The target is a bacterial 2OG-Fe(II) oxygenase.

Target sequence: MTECEEACAQGEFRKAGVGRGRALEVREEIRSDQVLWLEPGTGSTEQLAYLAQLEVLRLALNQRFFLGLFDFEGHFAIYPEGAFYKPHLDRHAGTSERTITVILYLNPDWQPGDGGELKLWTTSGEKSGAFELIEPRLGTMVCFLAGEFWHEVLPAHKTRMSITGWFRAR

Starting binder: MKKKLKKRTAEEAKDTAVGRAYLELVEELRKNGVPANLDVFLEDEDDEDDDEPPEIYILVFDWFAN

Folding the sequences together gives this model.
């Protein structure tokens, strides 16, 4: 936690965009979080320990579910008070290799009413019907098929932090 | 194909091939120093009643269980 908070205070985070490459654009009416991408081999001890745990998970998933996951890409995400992310899928034409979304929440004292829930529709391909609301509590990790399950981040009422990323496959 | 999912623990689903795959996953994590607990979202048993290959949909871990 302290690492993420210190980087934010030092201005290392950047506003997140939508789209990819030369079409990448900051659209705060769609998402208003800030991100700091993780760089392989250059992180803190805690960051590297988490990446090592994710490598164990990646290999175990491949072995048991035959997924062909070849790496992980991810970033810290900070949602300041009032920030949100409208309903979306994580896999689209510009991110077609994203197979499994992996989100680790980093907020130790999150209470009911603090907002910032992940709203995750649980019918594949549908932005309607049944959904799960998941509070972003420290140690909760959510994984789901990036191309199948619509989700959004409801407005956070205080600073909400996570490590968000993707296992990728061809 | 629209898939309707129900939330279960891996232990609750252990009588299915997919549930056993998740139990093996959790055991592998524990062997490697990650003592996580896991809830899974699976297809309704009425819609999936044979030994189909295991599939992934939605997983919710308590990653810092200790």
């Amino acid at each position: 936690m302290t690492e993420c908070e210190e980087a934010c205070a030092q201005g290392e985070f950047r506003k997140a965009g939508v789209g990819r490459g030369r079409a990448l654009e900051v659209r705060e009416e769609i998402r208003s979080d800030q991100v700091l991408w993780l760089e392989p081999g250059t992180g803190s001890t805690e960051q590297l320990a988490y990446l090592a745990q994710l490598e164990v998970l990646r290999l175990a998933l491949n072995q048991r579910f035959f997924l062909g996951l070849f790496d992980f890409e991810g970033h810290f995400a900070i949602y300041p008070e009032g920030a949100f992310y409208k309903p979306h899928l994580d896999r689209h034409a510009g991110t077609s290799e994203r197979t499994i979304t992996v989100i680790l929440y980093l907020n130790p004292d999150w209470q009911p009413g603090d907002g910032g829930e992940l709203k995750l529709w649980t019918t594949s391909g549908e932005k309607s019907g049944a959904f799960e609301l998941i509070e972003p509590r420290l140690g909760t990790m959510v994984c789901f098929l990036a191309g199948e399950f619509w989700h959004e981040v409801l407005p956070a009422h205080k600073t909400r932090m996570s490590i968000t990323g993707w296992f990728r496959a061809r | 194909m629209k898939k309707k999912l129900k939330k279960r623990t891996a232990e609750e689903a252990k009588d299915t091939a997919v549930g056993r795959a998740y139990l093996e996953l959790v055991e592998e994590l524990r062997k490697n120093g990650v003592p996580a607990n896991l809830d899974v979202f699976l297809e309704d048993e009425d819609d999936e009643d044979d030994d189909e290959p295991p599939e992934i949909y939605i997983l919710v871990f308590d990653w810092f269980a200790n």

All structures and binding outcomes here are computer predictions, not measurements.

Could K2Q, K3L, L59Y and F61R give the binder a tighter predicted hold? The binder's loop residue K2 forms a salt bridge with target E126, and K3 grazes target T122 to S124. In its third strand, L59 and F61 make backbone hydrogen bonds and side-chain contacts with target C143 and M141.

No, the predicted hold is far looser, and the starting design remains the incumbent. No reliable bound arrangement emerges. A charged arginine on a nonpolar patch may be costly, but no single mutation can be blamed.

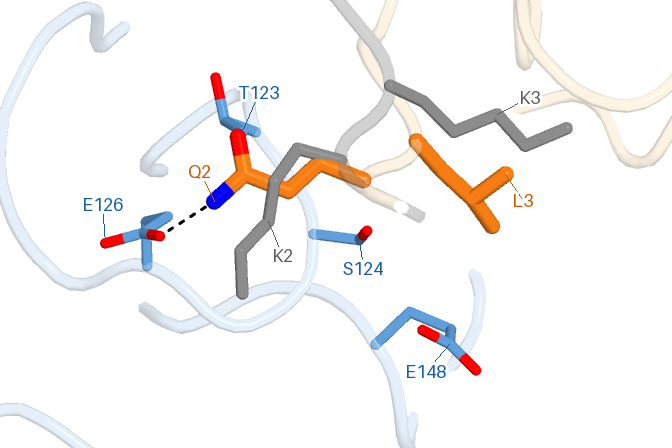
K3L and K2Q near target T123, S124, E126 and E148, with old side chains gray, new ones orange and target residues blue. In every panel, a dashed line is a polar contact in that particular model; the text follows the consensus of the predictions, so the two can differ.

Do L5H and F41M make a better or a worse binder? L5, in the binder's first strand, rests against target F149, and F41, in its second, against target T122 and E132.

A worse binder is predicted. H5 keeps the F149 contact and hydrogen-bonds to the T122 backbone, but M41 finds no lasting partner, and binder L59 stops packing against target C143. The new bond apparently cannot repay the lost packing.

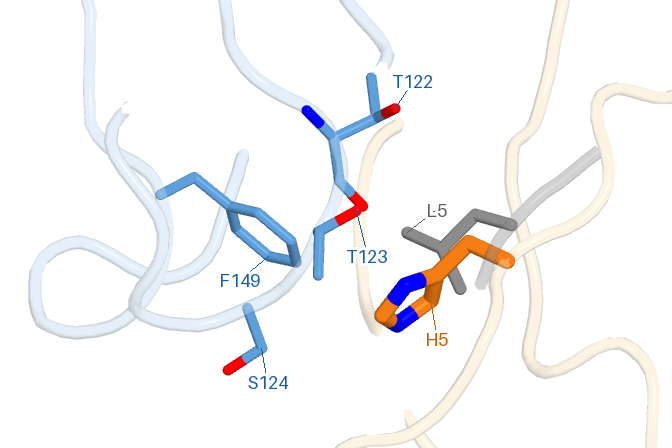
L5H beside target T122 and F149.

Do E24L, L25A, E28I and F61G weaken or strengthen the grip? On the binder's second helix, E24 and E28 form salt bridges with target R64, and L25 touches target A60 and L61. Binder F61 covers target M141 and C143.

They greatly weaken the predicted grip, leaving no credible complex. Removing both acids while shrinking two hydrophobic side chains probably strips away too much.

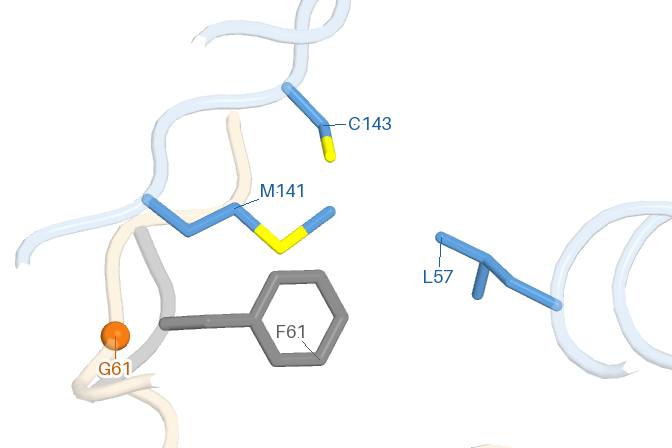
F61G beside target L57, M141 and C143.

Could K2I, E24D, I58V and F61Y tighten the hold? Binder K2 and E24 pair with target E126 and R64. On the third strand, I58 nestles among target L120, T122, F144 and F149, and F61 lies over target M141 and C143.

No, the computed hold is much looser, and the binder's placement is uncertain. Three of these mutations are chemically conservative, but small losses of reach and an added hydroxyl may add up.

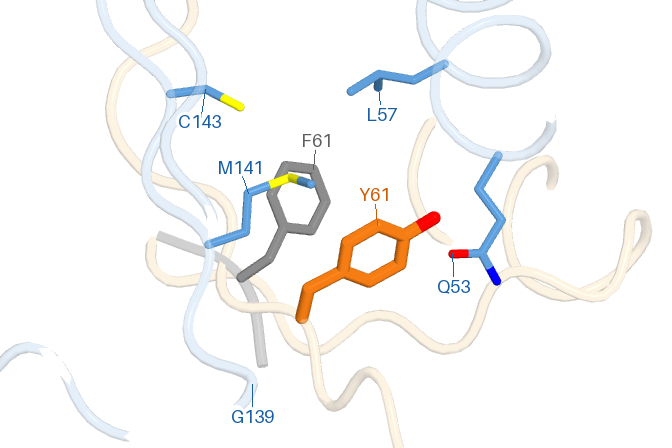
F61Y near target Q53, L57, M141 and C143.

Is the binder better or worse with K3R, Y22L, E28K and I58T? Its K3 skims target T122 to S124, Y22 on the second helix meets target F65, E28 pairs with target R64, and I58 fills the patch around target F144.

It is predicted to be far worse, with no dependable bound structure. Plausible causes include a lysine facing positively charged R64 and a polar threonine in a greasy site.

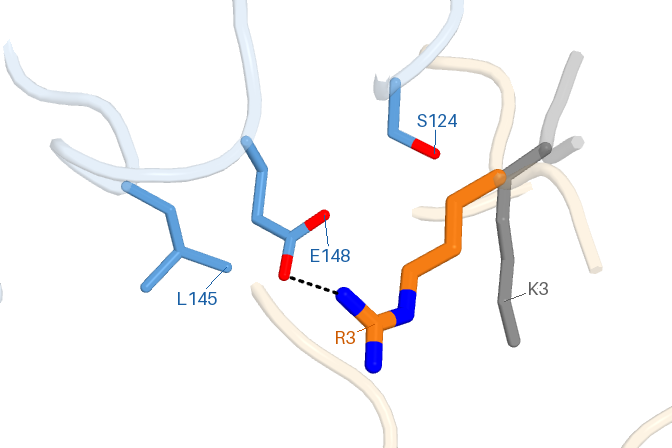
K3R near target S124, L145 and E148.

Would K3Q, L5N, E55R and Y57M weaken or strengthen the grip? The binder's loop residues K3 and E55 only brush the target. Its L5 and Y57 touch target F149, and Y57 also bonds backbone to backbone with target L145.

Neither: the modelled grip is essentially unchanged, so the incumbent stays. R55 gains a salt bridge to target E148, N5 trades F149 for a hydrogen bond to the backbone of target T122, and M57 keeps both of the tyrosine's contacts. Packing lost at binder F41 and P54 may offset the gains.

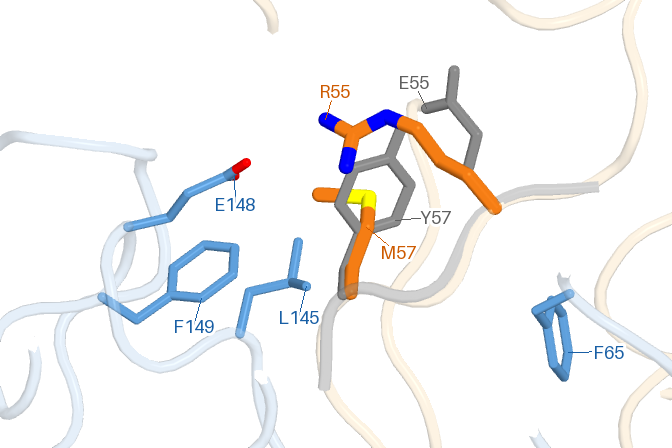
Y57M and E55R with target F65, L145, E148 and F149.

Might L29W and F61L give a tighter hold? L29, on the binder's second helix, leans on target L57, while F61 sits against target M141 and C143.

No, a far looser hold is expected, and the mutant cannot be placed with confidence. The bulky tryptophan may crowd the meeting helices, though its effect is not isolated.

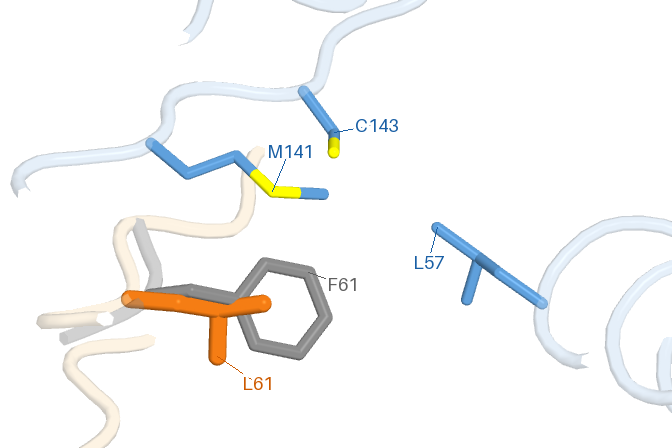
F61L beside target L57, M141 and C143.

Do E28Y and F61I yield a better or a worse binder? Binder E28 touches target A60 and pairs with target R64, and F61 belongs to the strand bonded to target M141.

A much worse one, by prediction, with no trustworthy contacts to inspect. The lost charge pair could matter, as could the fit of a side chain that branches close to the backbone.

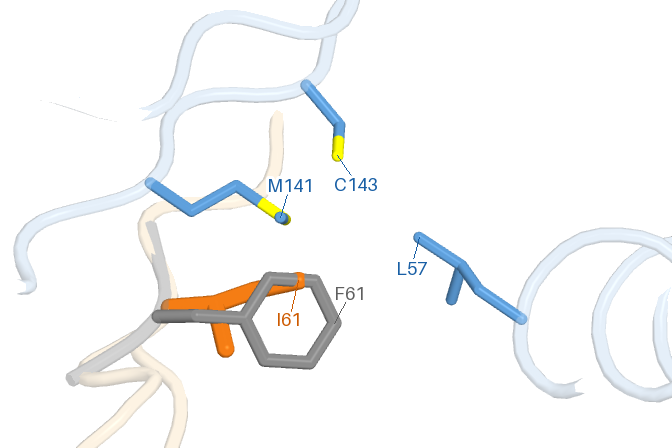
F61I beside target L57, M141 and C143.

Is the grip weakened or strengthened by E55S and I56L? Both lie in the loop before the binder's third strand, where E55 grazes target F65 and I56 presses against it.

The predicted grip strengthens, and this mutant becomes the incumbent. S55 remains peripheral, while L56 reaches target L145 as well as F65. Leucine's shape probably suits this hydrophobic site, although serine may contribute.

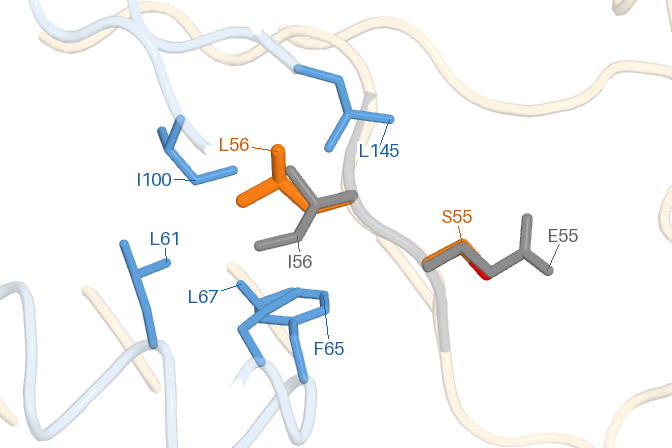
I56L and E55S near target L61, F65, I100 and L145.

Could V34T, P53L, I58Y and W63R tighten the hold? In the binder's loops, V34 touches target Q53 and V56, and P53 touches target F66. Binder I58 sits by target F144, while W63 lies among target Y50, L57, L104 and M141 and hydrogen-bonds to target Q53 and G139.

No, the modelled hold is far looser. R63 hardly reaches G139, whose backbone bond passes to binder F64. T34 loses V56, and Y58 exchanges target T122 and F149 for I134 and V142. Emptying the tryptophan's pocket is likely a major cost.

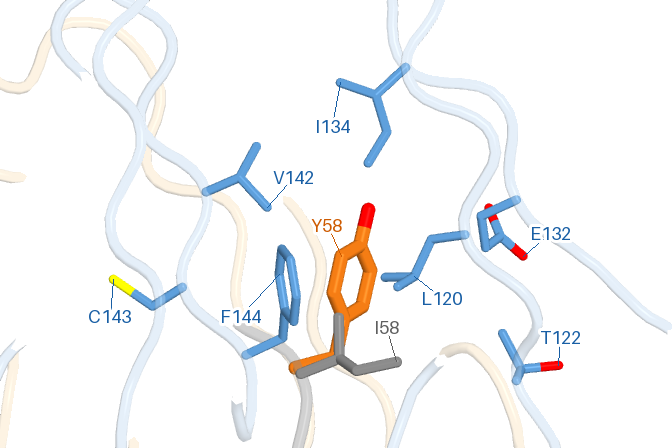
I58Y among target L120, I134, V142 and F144.

Will K7L, V18S, L25V and F61L make the binder better or worse? Its first-strand K7 forms a salt bridge with target E132, and helical V18 has no stable contact. Binder L25 touches target A60, L61 and R64, and F61 touches target L57, M141 and C143.

A better binder is predicted, and all four mutations pass into the incumbent. V25 keeps the leucine's partners, L7 loses the salt bridge, and S18 brushes target F65. Binder L61 retains only M141, while binder E28 gains target A60 and L56 gains target L61. Smaller side chains may let the binder settle closer. F61L is tolerated here, which casts suspicion on L29W in the earlier pair.

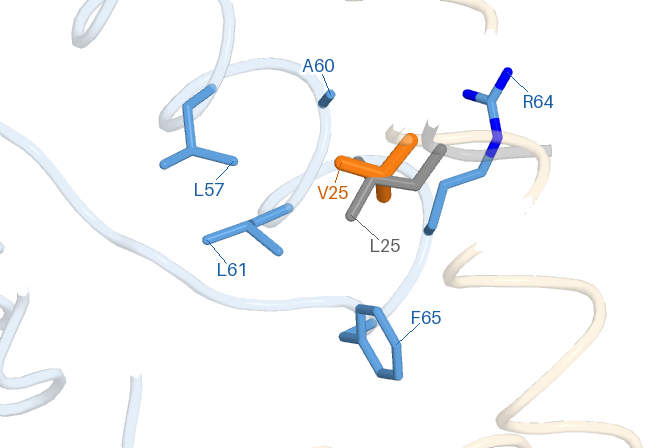
L25V facing target A60, L61 and R64.

Do E24K, V34I, Y57D and V60I weaken or strengthen the grip? Binder E24 pairs with target R64, V34 touches target Q53, and Y57 contacts target L145 and F149. On the third strand, V60 scarcely reaches target I134, T140 and M141.

They strengthen the computed grip, giving a new incumbent. I34 adds target V56, and I60 now rests against I134. D57 preserves the backbone bond and the F149 contact, and K24 touches R64 without a salt bridge. The larger isoleucines plausibly help by filling small gaps.

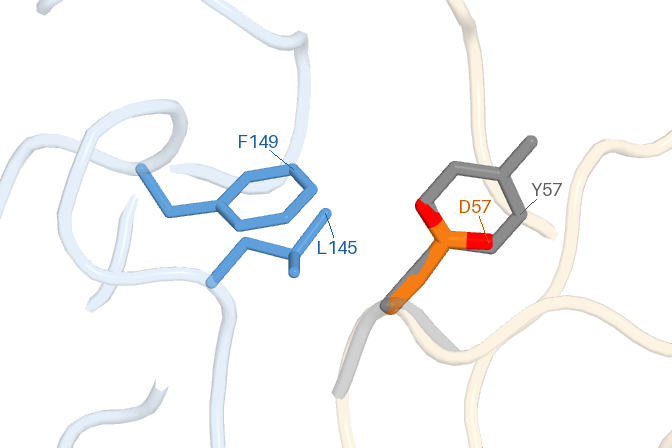
Y57D beside target L145 and F149.

Could Y22W and V25A provide a tighter hold? On the binder's second helix, Y22 meets target F65, and V25 meets target A60, L61 and R64.

No, the predicted hold is looser. W22 adds target L61, but A25 only skims A60 and R64. Alanine seems too small to fill the space between the helices.

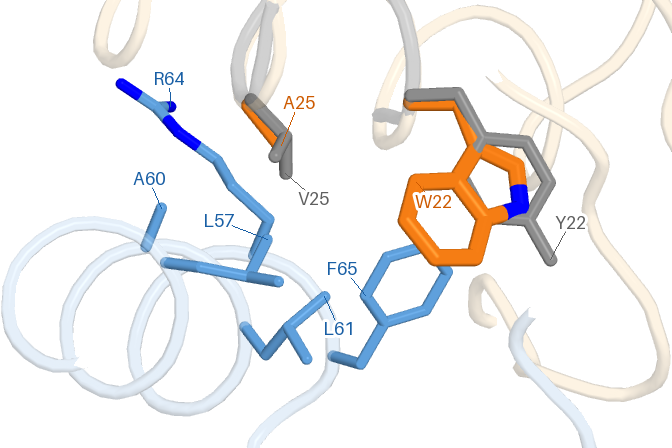
V25A and Y22W facing target A60, L61, R64 and F65.

Does a better or a worse binder result from M1L, K24T, I60F and L61Y? The binder's terminal M1 has no steady partner, while its K24, I60 and L61 touch target R64, I134 and M141, respectively.

A far worse binder is predicted. The old contacts largely persist and F60 adds target V142, though binder I58 loses target T122. The contacts do not explain so large a drop; two neighboring aromatic rings may strain the strand.

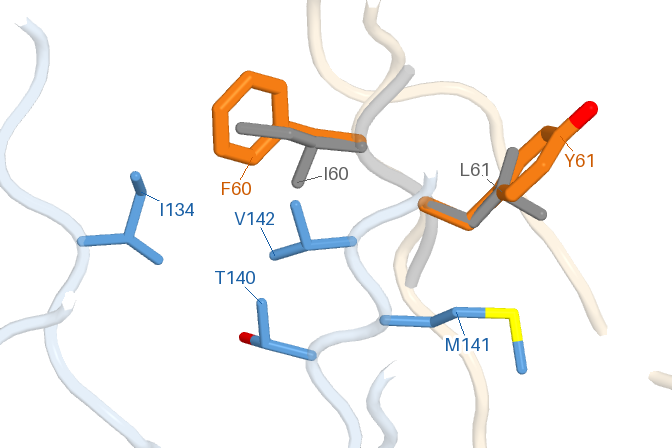
L61Y and I60F with target I134, M141 and V142.

Would L29I, L59V, D62E and F64Y strengthen or weaken the grip? Binder L29 touches target V56 and L57, and L59 pairs with target C143. At the strand's end D62 grazes target G139, and in the following loop F64 covers target L138 and G139.

The expected grip weakens sharply, and no convincing complex forms. Branching near the backbone at positions 29 and 59 might spoil a close fit, but the cause is unresolved.

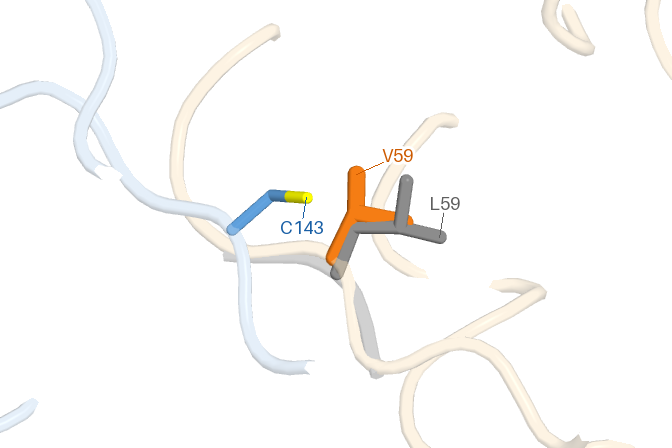
L59V beside target C143.

Could T9K, D15N, L23Q and K24E tighten the hold? The binder's T9, in the first strand, and D15 and L23, in the helices, make no lasting target contact. Its K24 lies against target R64.

No, the predicted hold stays similar, and the incumbent is kept. E24 restores the salt bridge and the other three remain unengaged, suggesting that this charge pair adds little.

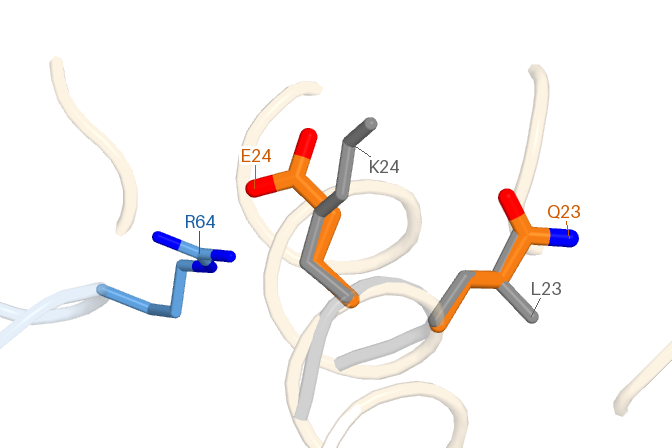
K24E and L23Q with target R64.

The best design is predicted to bind far better than the start. It carries K7L, V18S, E24K, L25V, V34I, E55S, I56L, Y57D, V60I and F61L.

Final binder: MKKKLKLRTAEEAKDTASGRAYLKVVEELRKNGIPANLDVFLEDEDDEDDDEPPSLDILILDWFAN

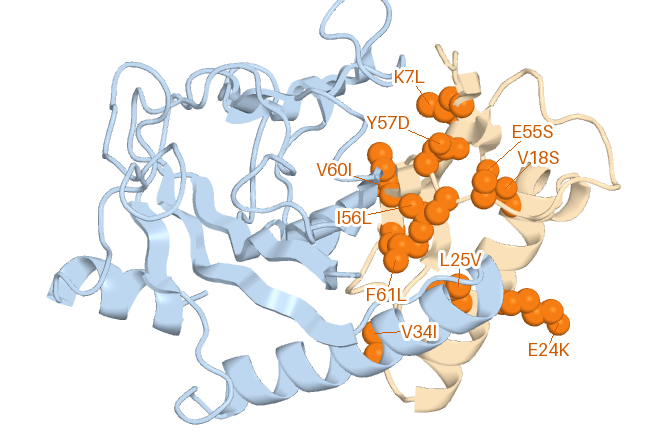
The final complex, with the target pale blue, the binder pale orange and side chains that differ from the start as orange spheres.

The predictions favor a binder whose backbone at positions 57, 59, 61 and 63 hydrogen-bonds to target L145, C143, M141 and G139. Along that stretch they favor aliphatic side chains (L56, I58, L59 and I60), leucine or phenylalanine at 61, and W63 in its pocket, followed by F64. Against the target's helix, they favor binder Y22 on target F65 and medium-sized hydrophobic residues at binder 25, 29 and 34.

Binder positions 24 and 57 accept varied chemistry, and the salt bridges from positions 7 and 24 appear dispensable. Since mutations always come in groups, the warnings are inferences: avoid alanine at 25, tryptophan at 29, replacing I58 or W63, and adjacent aromatic rings at 60 and 61.